# Changes at the interface between a minibinder and a Bacteroidota dehydrogenase

The target is a dehydrogenase from Bacteroidota.

Target sequence: MIRKVLTNYIEGRNNGDTARLSSAFHPQADLRSRDEKTGKLMIWPIADYISRFTPGAKINCTGKIISINIAGNAAQAKIKLYYPDKTYADYFNLLKIDEKWVIASKIFSIYPAHQ

Starting binder sequence: MKKVPSLTIELTDRKSGDSAMYPLNMADLEGVEKDEDGEVKAIRLKSGSVLPLTPERLHKILNKHGVKIDLEKLINDYDVKVSYSESDDIPN

Predicted structure:
Amino acid sequence: MIRKVLTNYIEGRNNGDTARLSSAFHPQADLRSRDEKTGKLMIWPIADYISRFTPGAKINCTGKIISINIAGNAAQAKIKLYYPDKTYADYFNLLKIDEKWVIASKIFSIYPAHQ
Amino acid sequence: MKKVPSLTIELTDRKSGDSAMYPLNMADLEGVEKDEDGEVKAIRLKSGSVLPLTPERLHKILNKHGVKIDLEKLINDYDVKVSYSESDDIPN
């Protein structure tokens, strides 16, 4: 169940399948990062994140599930997104709500693919 | 690439100085109007409407986008800074 949710995230985003992408997240989820320019916390509500994707547009990116750790109705997961020139590390907090796993939050960072 | 009009709302807790920035997409947004100090005081919609950014309007915008904050806390506890942008970058 968690692996399917994470696959919906990876394939949803990489294929512009916004319905699949949206299905992976709780509607009140958000994405968080440290803004590189200001050092301040950036919080993207999930709907605002998804709306930036162009439906049907493919992204040249390979996503790999690195780890899944489950404790009862809570889980964490790590995904790496490999672009030709950069890699993102995504960390997910998931919850099992109404017998369904959903992503409640994502944090992430970027680093060069190889230097 | 799709350009997405965004209103970024920065909330700074007056006591702690802690800050969070919320980039919120608003498809009907055409631009903003600024005061003499360069601070955003109104939003301009594609319809032609110009709507002042009162605390009540900011509260409605935040809540519509899933940022749940009490109106009295917004008024009493936070400094608010607003900026406008159009972006075709896909966030990670």
């Amino acid at each position: 169940m968690i692996r399917k949710v994470l696959t919906n995230y990876i394939e949803g985003r990489n294929n512009g399948d916004t319905a699949r992408l949206s299905s992976a997240f709780h509607p009140q989820a958000d994405l968080r990062s440290r803004d590189e320019k200001t050092g301040k916390l950036m919080i993207w509500p999930i709907a605002d994140y998804i709306s930036r994707f162009t439906p049907g547009a493919k992204i040249n990116c390979t996503g790999k599930i690195i780890s899944i750790n489950i404790a009862g109705n809570a889980a964490q997961a790590k995904i790496k997104l490999y672009y030709p020139d950069k890699t993102y590390a995504d960390y997910f907090n998931l919850l099992k709500i109404d017998e369904k796993w959903v992503i409640a939050s994502k944090i992430f960072s970027i680093y060069p693919a190889h230097q | 690439m799709k350009k997405v009009p965004s209103l970024t709302i920065e909330l700074t807790d007056r006591k702690s100085g802690d800050s969070a920035m919320y980039p919120l997409n608003m498809a009907d947004l055409e631009g903003v109007e600024k005061d003499e100090d360069g601070e955003v005081k109104a939003i301009r919609l594609k319809s032609g409407s110009v709507l002042p950014l009162t605390p009540e309007r900011l509260h409605k915008i935040l809540n519509k986008h899933g940022v749940k904050i009490d109106l009295e806390k917004l008024i009493n506890d936070y400094d608010v800074k607003v900026s406008y942008s159009e972006s075709d970058d896909i966030p990670n």

All structures, and all gains, losses and ties described here, are computed rather than measured.

## The second strand and the chain ends

Step 1 applies L24F to the starting design, the first incumbent, and the modelled interaction gets much weaker. Leu24, on the binder's second strand, rests against target Pro45; with phenylalanine there, the binder cannot be placed reliably. The larger, rigid ring probably does not fit the space that leucine fills.

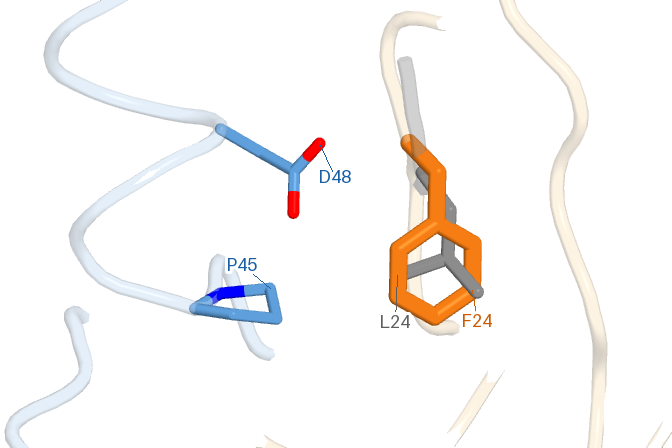
Close-up of L24F, with the old side chain in gray, the new one in orange, and target Pro45 and Asp48 in blue. Dashes in these pictures mark polar contacts in a single prediction; the discussion ignores those that don't recur across predictions.

Step 2, M21T/P91F, is expected to give a weaker binder. On the second strand, Thr21 keeps the backbone hydrogen bonds to target Leu41 and Ile43 and the contact with Met42, but loses methionine's contact with target Lys40. In the binder's C-terminal loop, Phe91 adds packing against target Trp44 and a backbone hydrogen bond to Tyr88. The shorter side chain at 21 or the loss of proline's rigidity at 91 may outweigh these additions.

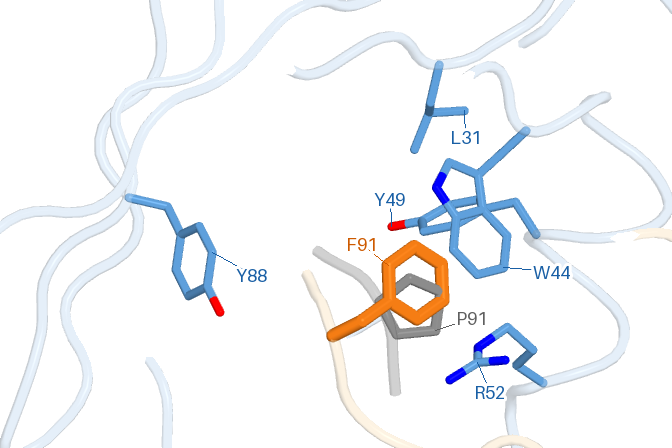
P91F among target Leu31, Trp44, Tyr49, Arg52 and Tyr88.

With S19V/M21T in step 3, the modelled interaction weakens. Val19, also on the second strand, touches target Lys40 as serine did, while Thr21 again falls short of it. The binder also loses Glu10's salt bridge to target Lys40 and Ser87's hydrogen bond to target Arg52. Both Thr21 variants fare poorly, suggesting that methionine's reach is useful, although neither isolates the change.

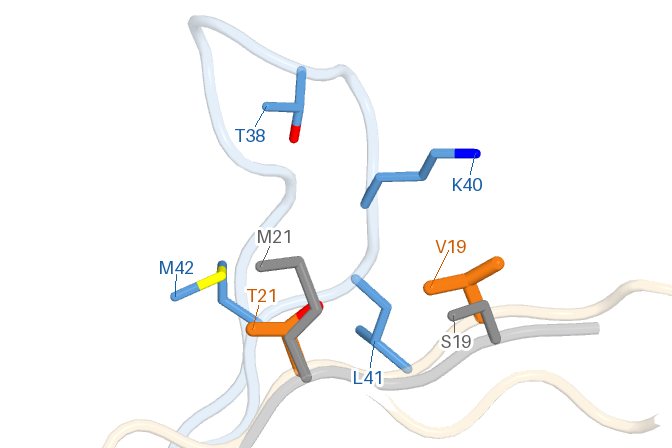
S19V/M21T beside target Thr38, Lys40, Leu41 and Met42.

Step 4 makes M1G at the binder's N-terminus, and the modelled interaction gets stronger. Met1 has no persistent contact with the target, whereas Gly1 grazes target Arg52 and Thr54. Such light contact explains little, though removing a bulky side chain may let the chain end settle closer. The M1G design becomes the incumbent.

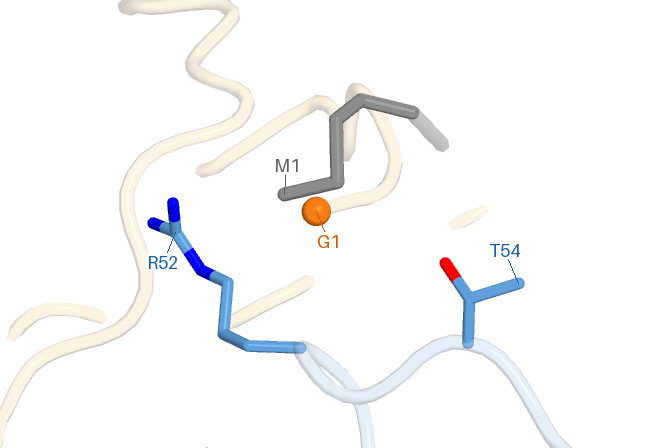
M1G near target Arg52 and Thr54, with the old binder superimposed on the new pose.

## The strands facing target Lys40 to Pro45

After S6Q/Y22V in step 5, the design is expected to be a much weaker binder. On the first strand, Ser6 only brushes target Arg52, and glutamine adds a similarly faint contact with Trp44. On the second, Tyr22 lies against target Ile43, but valine meets Pro45 instead. Losing the aromatic cover over Ile43 is a plausible cause, though the two changes are not separated.

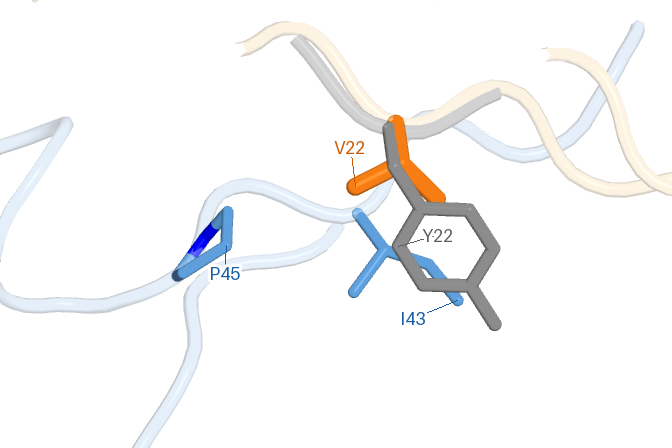
Y22V with target Ile43 and Pro45.

Step 6 combines K2E/E10I/A20D and greatly weakens the modelled interaction. In the incumbent, Lys2 lightly touches target Arg52 and Thr54, first-strand Glu10 pairs with target Lys40, and second-strand Ala20 sits against target Ile43. The variant has no dependable bound arrangement. Removing the charge at 10 and putting a carboxylate against a hydrophobic side chain at 20 could both contribute.

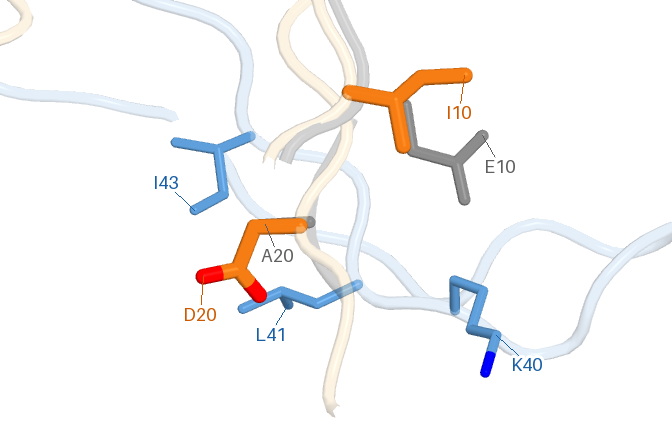
E10I/A20D beside target Lys40, Leu41 and Ile43.

Step 7 tests A20F alone, and a weaker binder is expected. The ring keeps alanine's contact with target Ile43 and extends to Leu41, so the contacts do not explain the loss. One possibility is that extra bulk here strains the pairing of the binder and target strands.

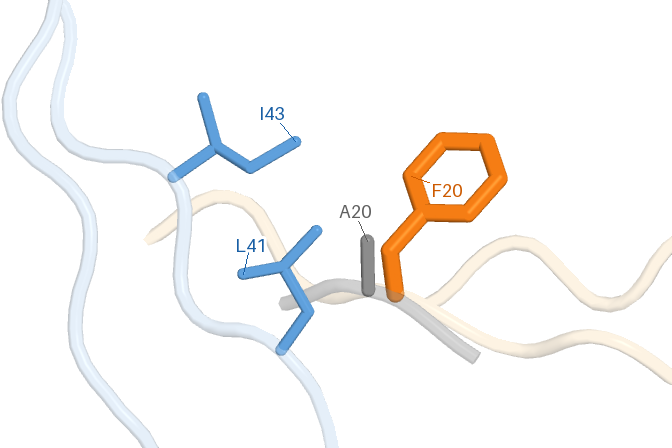
A20F with target Leu41 and Ile43.

In step 8, E10I/A20L makes the modelled interaction much weaker, and the binder's position becomes uncertain. Isoleucine cannot replace Glu10's salt bridge to target Lys40, and leucine may crowd target Ile43 where alanine fits. Since leucine is uncharged, the aspartate of step 6 is not needed for a loss of this size.

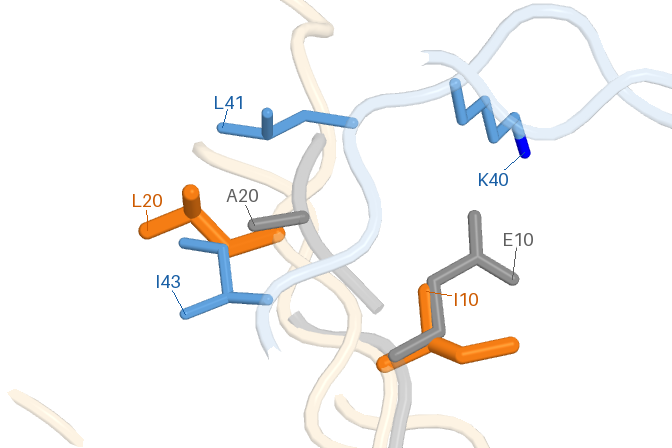
E10I/A20L near target Lys40, Leu41 and Ile43, with the variant superimposed on the earlier design's pose.

Step 9, E10L/M21R, yields what is expected to be a much weaker binder, with no trustworthy model of the complex. The incumbent's Met21 lies among target Thr38, Lys40 and Met42. The changes remove that lysine's acidic partner and put a positive charge beside it, which may turn attraction into repulsion.

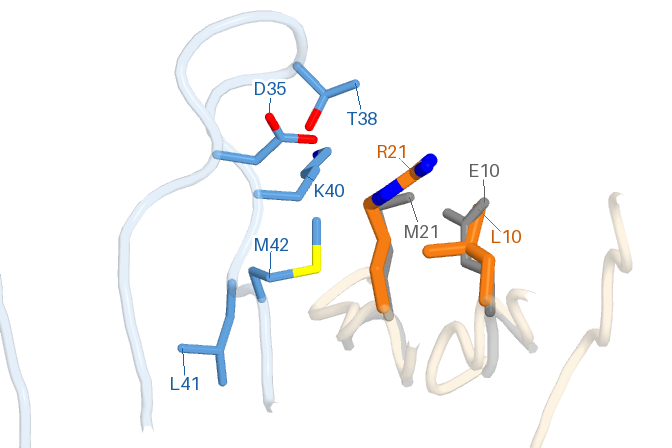
E10L/M21R among target Asp35, Thr38, Lys40, Leu41 and Met42.

## The C-terminal loop and the surface around target Trp44

Step 10 introduces V67P/N92K, and the modelled interaction becomes far weaker. Binder Val67, in a loop, only skims target Pro45. The terminal Asn92 nestles against target Tyr88 and Phe108, with backbone hydrogen bonds to Tyr49 and Lys106. The variant's placement is too uncertain to read contacts from. Lysine may be repelled by target Lys106, or proline may distort its own loop.

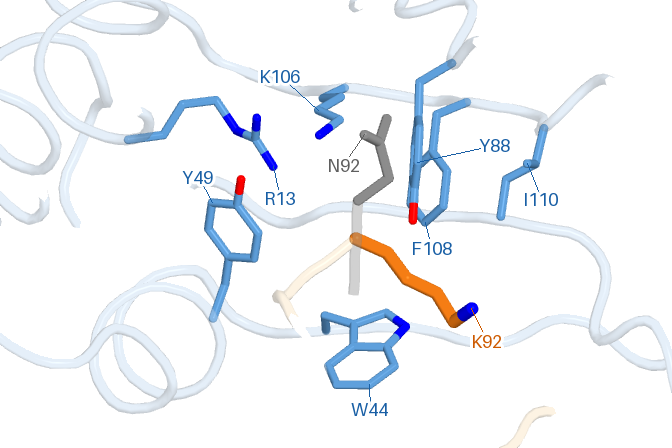
N92K with target residues including Tyr49, Tyr88, Lys106 and Phe108.

With P23I/N25S in step 11, both on the second strand, the design is expected to be a stronger binder. Ile23 preserves proline's packing against target Met42 and Trp44 and adds a backbone hydrogen bond to Ile43. Proline has no amide hydrogen to donate, so replacing it plausibly extends the pairing between the strands.

Ser25 retains asparagine's hydrogen bonds to target Asp48 and Ser51 but gives up the one to Arg52. Binder Lys2 gains a backbone hydrogen bond with that arginine, while binder Pro91 leaves it and contacts target Phe108. Neither change is tested alone, and both join M1G in the incumbent.

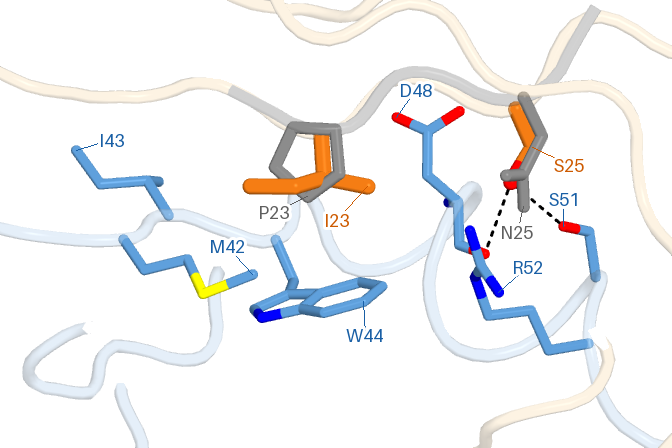
P23I/N25S along target Met42, Ile43, Trp44, Asp48, Ser51 and Arg52.

Step 12, Y22I/I23P/S87F, leaves the modelled interaction much weaker. Restoring Pro23 removes the new backbone bond to target Ile43, and Ile22 shifts from that residue to Pro45, as valine did. On the binder's sixth strand, Phe87 trades a backbone hydrogen bond with target Arg52 for packing against Met42 and Trp44. Binder Lys2 and Val4 also lose contacts with Arg52, so the cost may be spread over several sites.

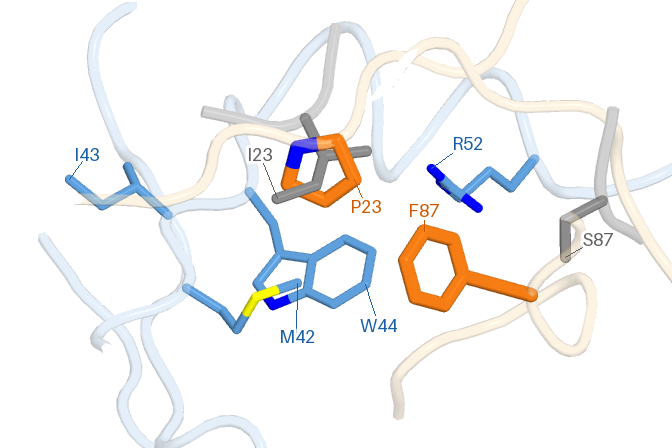
I23P/S87F with target Met42, Ile43, Trp44 and Arg52.

V67E/I90M, in step 13, is expected to make a weaker binder. In the C-terminal loop, Ile90 contacts target Tyr49, Arg52 and Phe53, while methionine misses Tyr49. Glu67 loses valine's marginal contact with target Pro45. Binder Asn92 gains hydrogen bonds to target Tyr83 and Asp90, apparently without compensating. Branched isoleucine may suit this aromatic patch better, though the new charge at 67 could also matter.

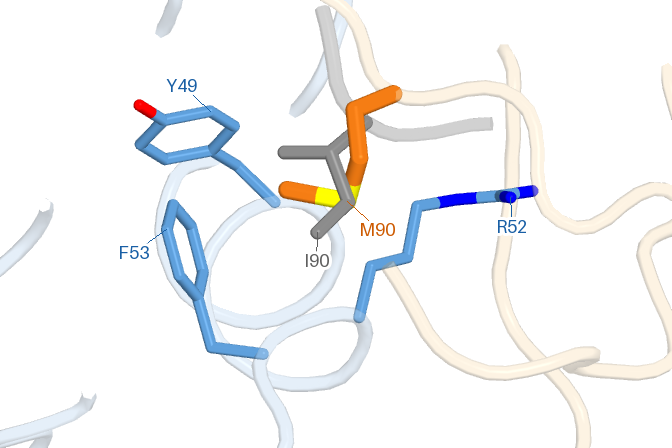
I90M beside target Tyr49, Arg52 and Phe53.

## The binder's strands and the interface periphery

Step 14 brings V4I/S6T/A27L, and the modelled interaction strengthens. On the first strand, Ile4 keeps valine's packing against target Arg52, and Thr6 keeps serine's hydrogen bond to it. Binder loop position 27 makes no lasting target contact before or after. Elsewhere, binder Pro91 reaches target Leu31 and binder Asn92 bonds to target Tyr83, while binder Lys2 loses its backbone bond to Arg52.

The contacts at the changed positions do not explain the gain. Threonine's preference for strands and the added hydrophobic bulk may steady the binder. All three changes pass into the incumbent.

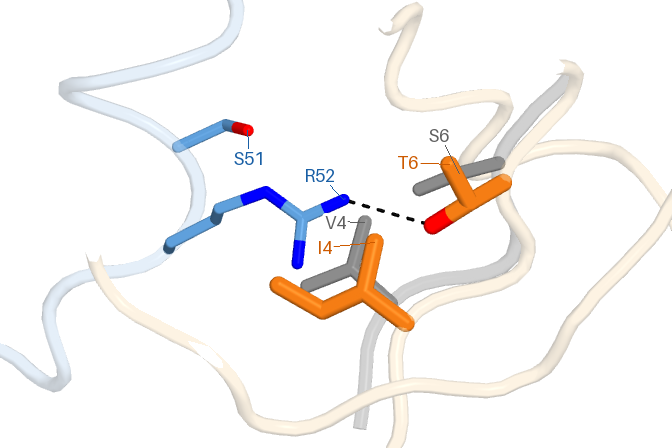
V4I/S6T near target Ser51 and Arg52.

In step 15, L58I leaves the modelled interaction essentially unchanged. Neither side chain at this position in the binder's first helix engages the target consistently, which fits a neutral exchange of similar residues. Binder Met21 loses a contact with target Asp35 at no evident cost. The incumbent keeps Leu58.

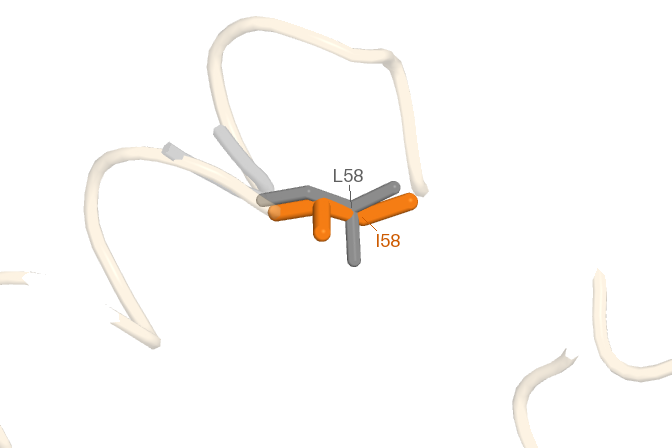
L58I, with no target residue close enough to be drawn.

Step 16 pairs E10M/Y22K, and the result is expected to be a far weaker binder. No reliable complex emerges. Methionine cannot form Glu10's salt bridge to target Lys40, and lysine replaces the ring lying against target Ile43 with a flexible, charged chain. Either change could be responsible.

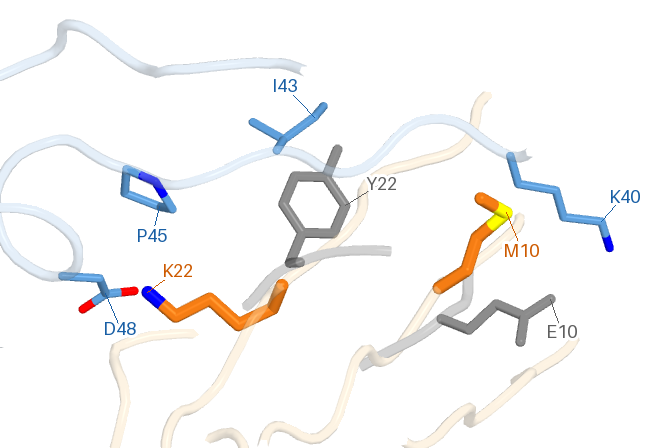
E10M/Y22K with target Lys40, Ile43, Pro45 and Asp48.

## The whole interface

The best design is that of step 14, carrying M1G/V4I/S6T/P23I/N25S/A27L. Its interface is predicted with confidence, and it is expected to be a much stronger binder than the starting design.

Final binder sequence: GKKIPTLTIELTDRKSGDSAMYILSMLDLEGVEKDEDGEVKAIRLKSGSVLPLTPERLHKILNKHGVKIDLEKLINDYDVKVSYSESDDIPN

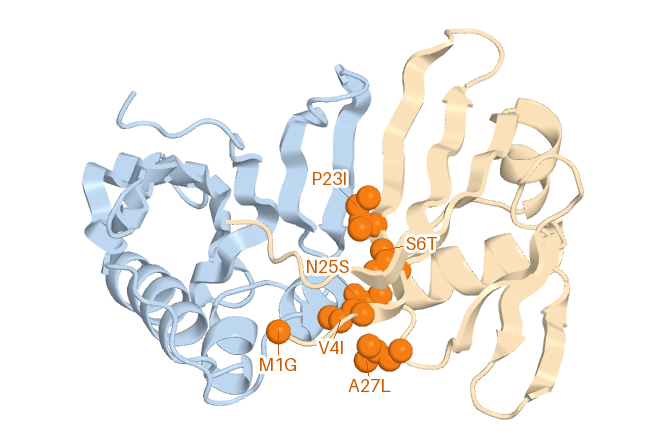
The final complex, with the target in pale blue, the binder in pale orange, and side chains that differ from the start as orange spheres.

The predictions favor a binder strand that pairs with the backbone of target Leu41 and Ile43 and covers the neighboring hydrophobic side chains. On that binder strand, they favor small Ala20, long nonpolar Met21, aromatic Tyr22, a hydrophobic residue with a free backbone amide at 23, and leucine at 24. A small polar Ser25 serves target Asp48 and Ser51.

Around this core, the favored binder offers acidic Glu10 to target Lys40, and branched Ile4 and hydroxyl-bearing Thr6 to target Arg52, with glycine at its N-terminus. Its Ile90, Pro91 and Asn92 fit an aromatic patch formed by target Trp44, Tyr49, Phe53, Tyr88 and Phe108.

Single changes argue against phenylalanine at binder positions 20 and 24. Less directly, because these changes come in combinations, the predictions disfavor removing the charge at 10 or the ring at 22, shortening Met21, restoring Pro23, and placing a positive charge near target Lys40 or Lys106.